Engineer: A tryptophan in a loop stands out at this site, beside strands bearing a tyrosine and a methionine. The target is a DUF2591 domain-containing protein from Pseudomonas.

Target sequence: MSDRELLALAAKALDDPKLFANTTGGPWQYWIGFCEEMQCDVTRLWNPLEDDGDALRLANSVRLTIYHADLAVVVKHKQYSWEWLGEMVPEDGGDRNAAARRAIVRAAAEIGKSMQEKH

Starting minibinder, 70 residues: MDIKLYREAEKLYKKAKRQYRISKHAYEFWKIATKADVALIEYGNGEITTDEFSEELEILLKNYEEVLNR

Predicted starting complex, target first:
């Protein structure tokens, strides 16, 4: 599954009307507000795979439990059952923040996928 | 808490971590080591019962032996 597909499913799980993508393949964005001086909508990029804040807000919004294991970040959810979601963090130089972001996005994407299949 | 069972899980974790470093099946041993690590956290926090912990440990021990003998 591509990063683009993961983000789309994670966005579905977040279910925030201010979160959108303008075109197929375009970046996900958050609507911030309308600027009266500029007479335009103000937006910011949204990417929880790259941005710690976006990842944290996503995890909090869908209420993920995060376990910091020795060699992994493992994500669980009380209500949603999935086999196992962990991202490797090798002892010899792993980026635990990137692993956490990816585990969070993968877990949110599973929630979003579940919502699609539910009708 | 069942201390003997806890120590058994720690031994499995250490064995799986060692195999992760040297085995051609590194990914499978990483999964076993990580599941053991998480089970130790959950049990230590009181999130799962001794029976639940024992059941998980049995599964992981079987998986360990299976991968080791591939």
């Amino acid at each position: 599954m591509s990063d683009r597909e993961l983000l789309a499913l994670a966005a579905k799980a977040l279910d925030d009307p201010k979160l959108f993508a303008n075109t197929t393949g375009g970046p996900w964005q958050y609507w911030i507000g309308f600027c009266e001086e500029m007479q335009c909508d103000v937006t910011r990029l949204w990417n929880p795979l790259e941005d710690d804040g976006d990842a944290l807000r996503l995890a909090n919004s869908v209420r993920l439990t995060i376990y910091h294991a020795d060699l992994a970040v493992v994500v669980k959810h009380k209500q949603y059952s999935w086999e196992w979601l962990g991202e490797m963090v090798p002892e010899d130089g792993g980026d635990r923040n990137a692993a956490a972001r990816r585990a969070i996005v993968r877990a949110a994407a599973e929630i979003g996928k579940s919502m699609q299949e539910k009708h | 808490m069942d201390i003997k069972l806890y120590r058994e899980a720690e031994k499995l974790y250490k064995k799986a971590k060692r195999q992760y470093r040297i085995s051609k099946h590194a990914y499978e041993f990483w999964k076993i080591a990580t599941k053991a690590d998480v089970a130790l956290i959950e049990y230590g926090n009181g999130e799962i019962t001794t029976d639940e912990f024992s059941e998980e440990l049995e599964i992981l021990l079987k998986n360990y032996e299976e991968v080791l003998n591939r």

Analyst: These structures and binding effects all come from computation, with no experiment behind them. That tryptophan is W84. The binder's second helix runs past it toward target Y67, while its first faces target D70, L71 and E91. Every residue we mention numbered 65 or higher is the target's; the rest are the binder's. Each mutant is compared with the reference, the best design so far.

Engineer: Take K17A/W30Y/T34E. Binder K17 forms salt bridges with D70 and E91. W30 hydrogen-bonds to the L71 backbone and lies against L71, A72, W84, E87 and M88, while T34 touches A72 and W84. Does this mutant bind less well than the starting design?

Analyst: Yes, far less well by prediction, and no reliable pose emerges. Losing the salt bridges could hurt, as could burying a glutamate beside W84, but the substitutions can't be judged separately.

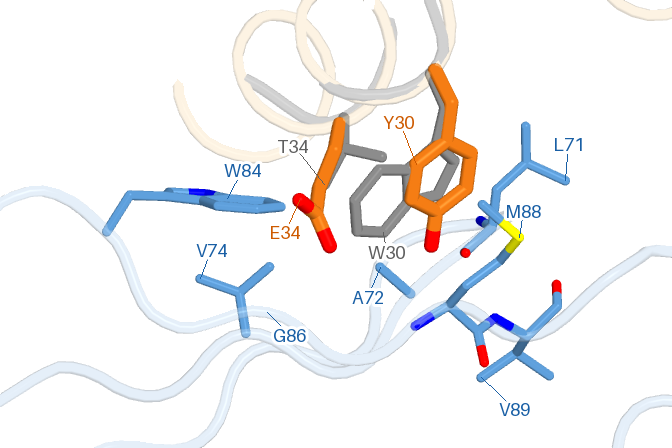
W30Y and T34E laid onto the earlier pose near L71, A72 and W84, with old side chains gray, new ones orange and target residues blue. In every panel, a dashed line is a polar contact in that particular model; the description keeps to bonds found in a majority of the models.

Engineer: Binder K14, in the first helix, has no lasting target contact. Is K14N an improvement or a regression?

Analyst: Neither; it is predicted to perform on par. Asparagine makes no steady contact either, which probably explains the indifference.

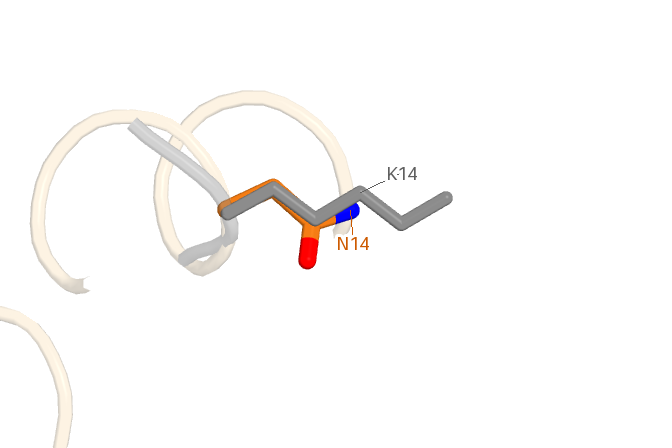
K14N, with no target residue near enough to draw.

Engineer: R21, further along that helix, forms a salt bridge with target E91. Does R21A improve recognition?

Analyst: No; predicted recognition is essentially unaffected. The bridge disappears, as does binder Y20's contact with M88. Exposed charge pairs often contribute little because water competes for them, and that may apply here.

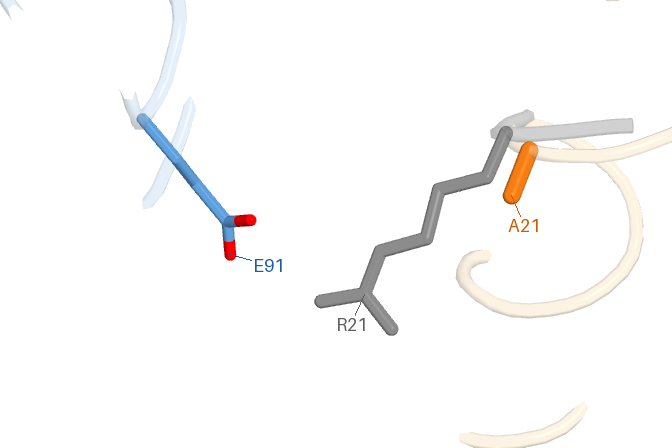
R21A beside target E91.

Engineer: R21Q/E47K changes that arginine along with loop residue E47, which hydrogen-bonds to target Y67. What's the effect?

Analyst: Neutral, as modelled. Q21 only grazes E91, and K47 keeps the bond to Y67. A tyrosine hydroxyl can donate or accept, which may be why either charge serves.

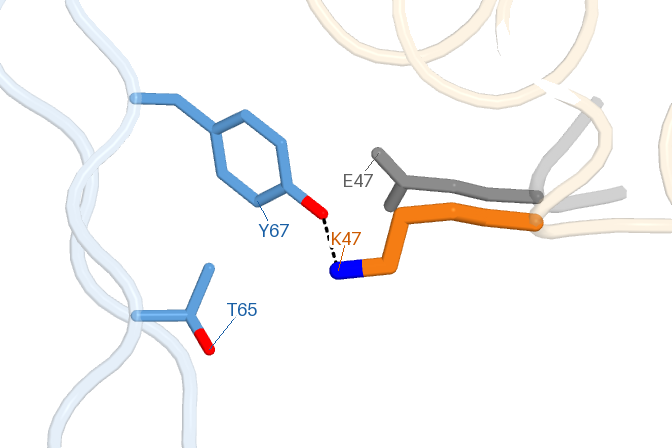
E47K near target T65 and Y67.

Engineer: Binder K35, in the second helix, rests against W84. Is binding diminished with K35V?

Analyst: No, predicted binding is undiminished. Valine still touches W84, although Y20 again loses M88. The ring seems content with nonpolar carbons from either side chain.

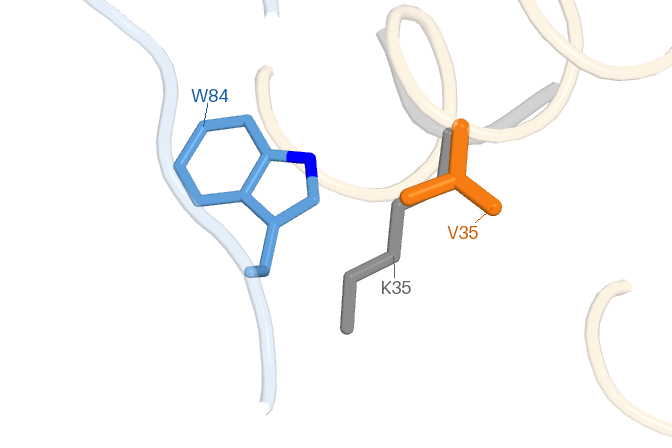
K35V beside target W84.

Engineer: Consider D37Q/E42F/E47R. D37 touches A69 and hydrogen-bonds to the D70 backbone. E42 lies against Y67, hydrogen-bonds to it and pairs with K76, while E47 also bonds to Y67. Does this mutant bind less well?

Analyst: Yes, it is predicted to bind less well. Q37 keeps its contacts and adds a hydrogen bond to D70. F42 lies against Y67, K76 and W82, but cannot make glutamate's polar bonds, and R47 hardly reaches the target. Neighbors shift too: V38 trades Y67 for W84, and W30 loses W84. Dismantling the polar network around Y67 plausibly outweighs the added packing.

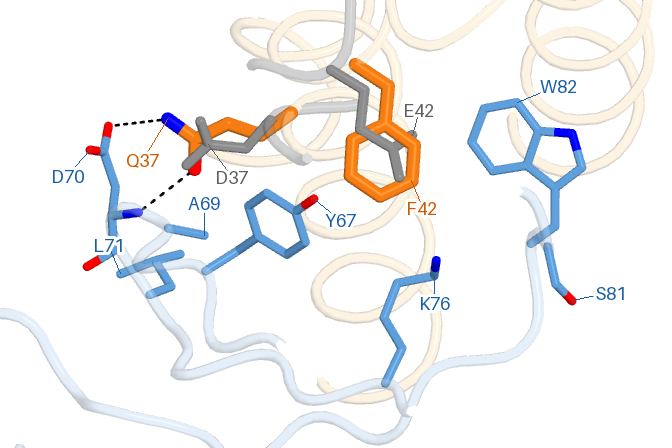
E42F and D37Q near target Y67, A69, D70, K76 and W82.

Engineer: W30 has that backbone bond to L71 and sits among A72, W84, E87 and M88. Is W30F an improvement or a regression?

Analyst: A predicted improvement, and it becomes the reference. F30 retains L71, A72, W84 and M88 while giving up the hydrogen bond and E87. Y20 also loses M88, and T34 loses A72. Lost contacts don't explain a gain, though a compact nonpolar ring may sit more comfortably in this largely hydrophobic patch.

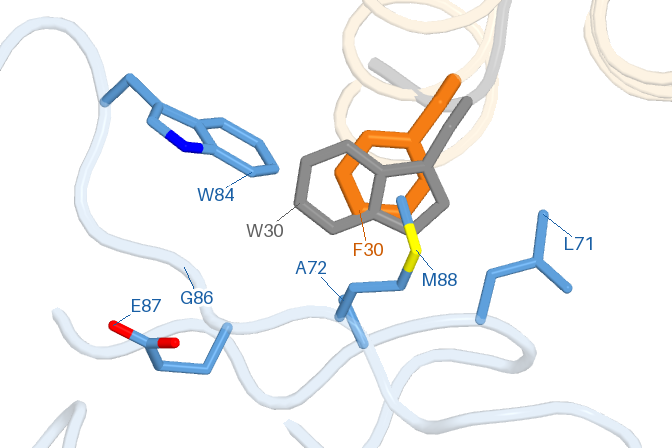
W30F among target L71, A72, W84, E87 and M88.

Engineer: In this reference, binder Y20 touches L71 and T34 touches W84. Does Y20F/T34S improve recognition?

Analyst: Yes, predicted recognition improves, and both substitutions carry forward. F20 reaches M88 as well as L71, and S34 stays against W84. Dropping a hydroxyl may suit those greasy partners, or serine may leave W84 more room. Neither can claim the credit alone.

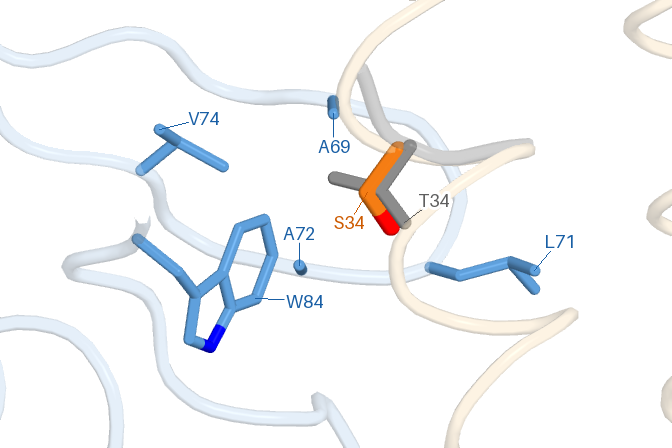
T34S near target A69, L71, A72, V74 and W84.

Engineer: L40M/L61E/K62S changes one residue in the second helix and two in the third, none in steady contact with the target. What's the effect?

Analyst: Positive, by prediction, so this is the new reference. The replacements also stay clear of the target, while binder E47 now packs against Y67. A subtle adjustment of the helical bundle is possible, but the contacts offer little explanation.

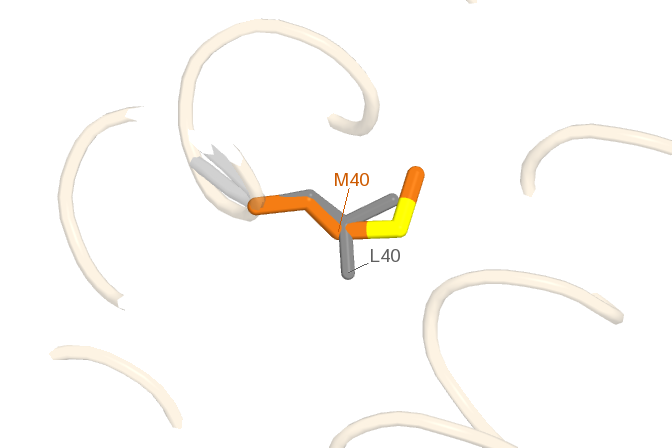
L40M, with no target residue close enough to show.

Engineer: F20 lies against L71 and M88, and binder A33 just brushes L71. Is binding diminished with F20M/A33L?

Analyst: No, it is expected to hold about level. M20 keeps only L71, which L33 now packs against too. K17 exchanges its L71 contact for a salt bridge with E91. The gains and losses may cancel, and the reference stands.

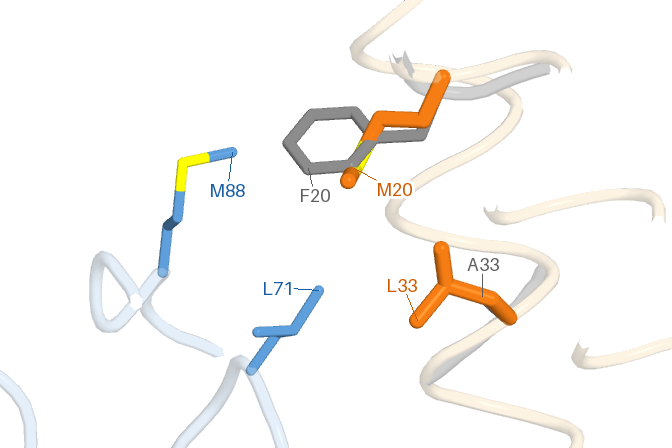
F20M and A33L beside target L71 and M88.

Engineer: Binder Y13 hydrogen-bonds to D70, F30 occupies the hydrophobic patch, and K31 lies along W84. Does Y13N/F30A/K31H bind less well?

Analyst: Yes, far less well in the prediction, with no trustworthy pose. Alanine would leave a hollow where the ring sat, and asparagine may fall short of D70. Histidine could also fit poorly against W84, so the blame stays unassigned.

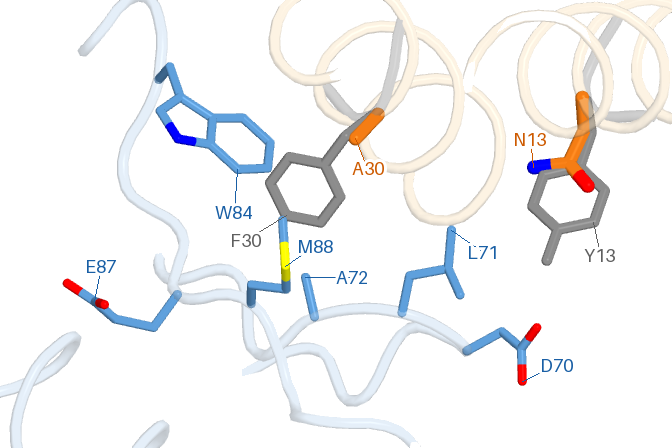
F30A and Y13N laid onto the earlier pose near target D70, L71, W84 and M88.

Engineer: K31F/E47Y replaces that lysine on W84 and the glutamate that bonds to and packs against Y67. Improvement or regression?

Analyst: A large predicted regression, leaving the pose uncertain. Aromatic partners for target rings sound attractive, but rigid bulk may not fit where flexible chains do. Either substitution could be responsible.

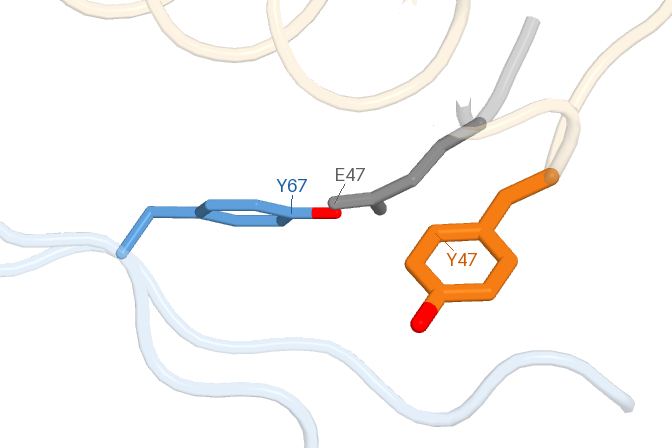
E47Y beside target Y67.

Engineer: F20 and F30 both contact L71 and M88, with F30 also touching A72 and W84. Does restoring the originals, F20Y/F30W, improve recognition?

Analyst: No; predicted recognition is about the same, so the phenylalanines stay. Y20 holds both contacts, while W30 regains the L71 backbone bond and reaches G86 and E87. Binder K17 and K31 gain salt bridges with E91 and E83, respectively, but Y27 loses a hydrogen bond to W84. Phenylalanine's earlier advantage may therefore depend on the surrounding sequence.

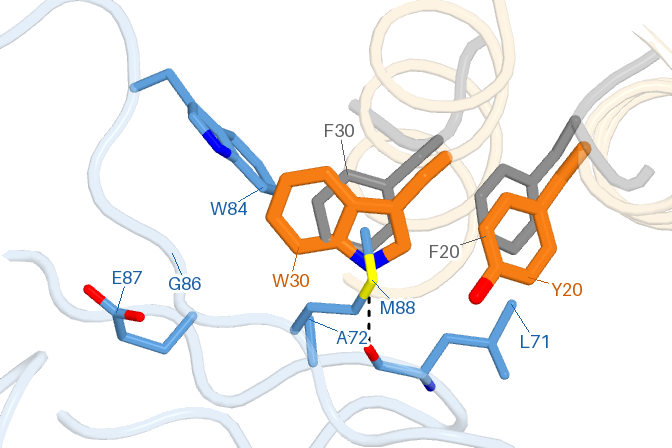
F30W and F20Y near target L71, A72, W84 and M88.

Engineer: F30L/I41Y changes that same ring at 30 and the isoleucine resting on target Y67. What's the effect?

Analyst: Strongly negative, as computed, with no dependable pose. Leucine may underfill the patch, tyrosine may crowd Y67, or both.

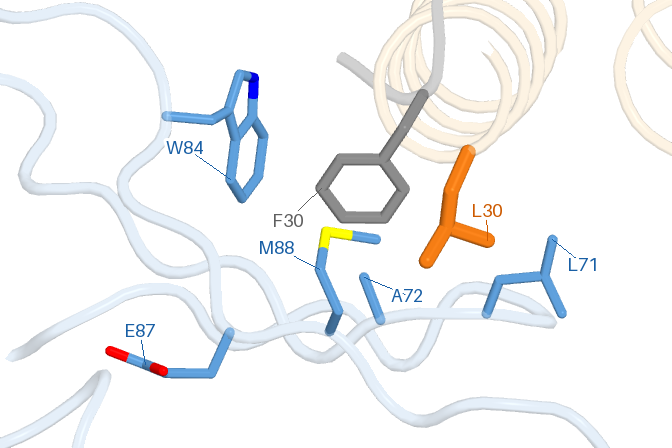
F30L among target L71, A72, W84, E87 and M88.

Engineer: Binder A26 has no steady target contact, F30 sits in its patch, and S34 touches W84. Is binding diminished with A26G/F30Y/S34T?

Analyst: Yes, predicted binding is diminished. Y30 hydrogen-bonds to the L71 backbone and keeps L71, W84 and M88, but loses A72. T34 still touches W84, and G26 stays out of contact. Y27 loses its bond to W84, while K17 gains E91. Glycine may loosen the helix, or the hydroxyl and larger threonine may disturb the fit.

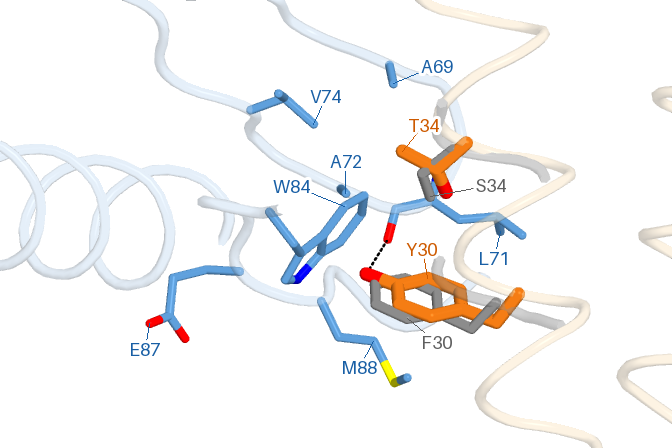
F30Y and S34T near target L71, A72, W84 and M88.

Engineer: Binder Y27 hydrogen-bonds to W84, and I41 rests on Y67. Does Y27M/I41L bind less well?

Analyst: Yes, it is predicted to bind far less well, and its placement is unresolved. Methionine cannot replace the hydroxyl, yet that bond also vanishes in F20Y/F30W without evident cost. The missing ring or leucine's different branching may matter more.

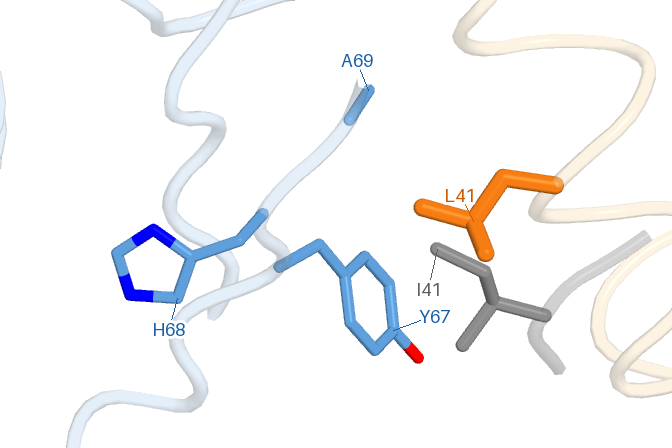
I41L near target Y67, H68 and A69.

Engineer: Which design comes out best overall?

Analyst: The one carrying Y20F/W30F/T34S/L40M/L61E/K62S. Its predicted binding is far better than the start's, and its interface is modelled with confidence.

Final sequence: MDIKLYREAEKLYKKAKRQFRISKHAYEFFKIASKADVAMIEYGNGEITTDEFSEELEILESNYEEVLNR

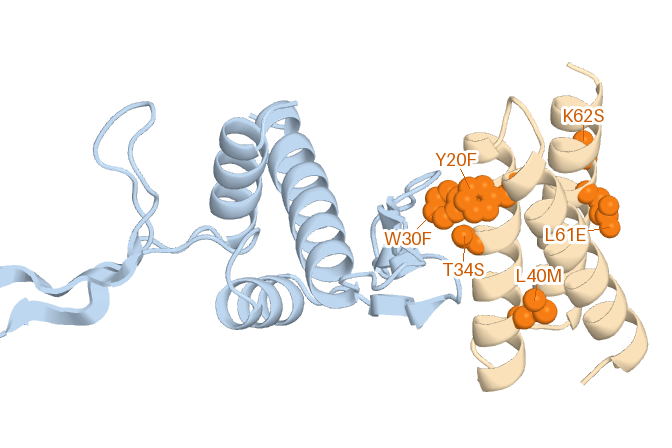
The final complex, with the target pale blue, the binder pale orange and side chains differing from the start as orange spheres.

Engineer: So what does this target want from a binder?

Analyst: The predictions favor an aromatic ring at binder position 30, against target L71, A72, W84 and M88. Phenylalanine suits it, and tryptophan can serve in the improved background. Position 20 takes a hydrophobic side chain against L71. Around W84, they favor Y27, flexible K31 and a small residue at 34, with lysine or valine at 35.

Target D70 is held by Y13, K17 and D37. Target Y67 gets nonpolar packing from V38 and I41 and hydrogen bonds from E42 and E47, with E42 also pairing with K76. Positions 14 and 21 look forgiving, and 47 accepts lysine.

The predictions argue against losing the ring at 30, putting glutamate at 34, stripping the polar partners of D70 or Y67, adding aromatic bulk at 31, 41 or 47, and replacing Y27 and I41 together. These warnings all come from combined substitutions, so each remains an inference.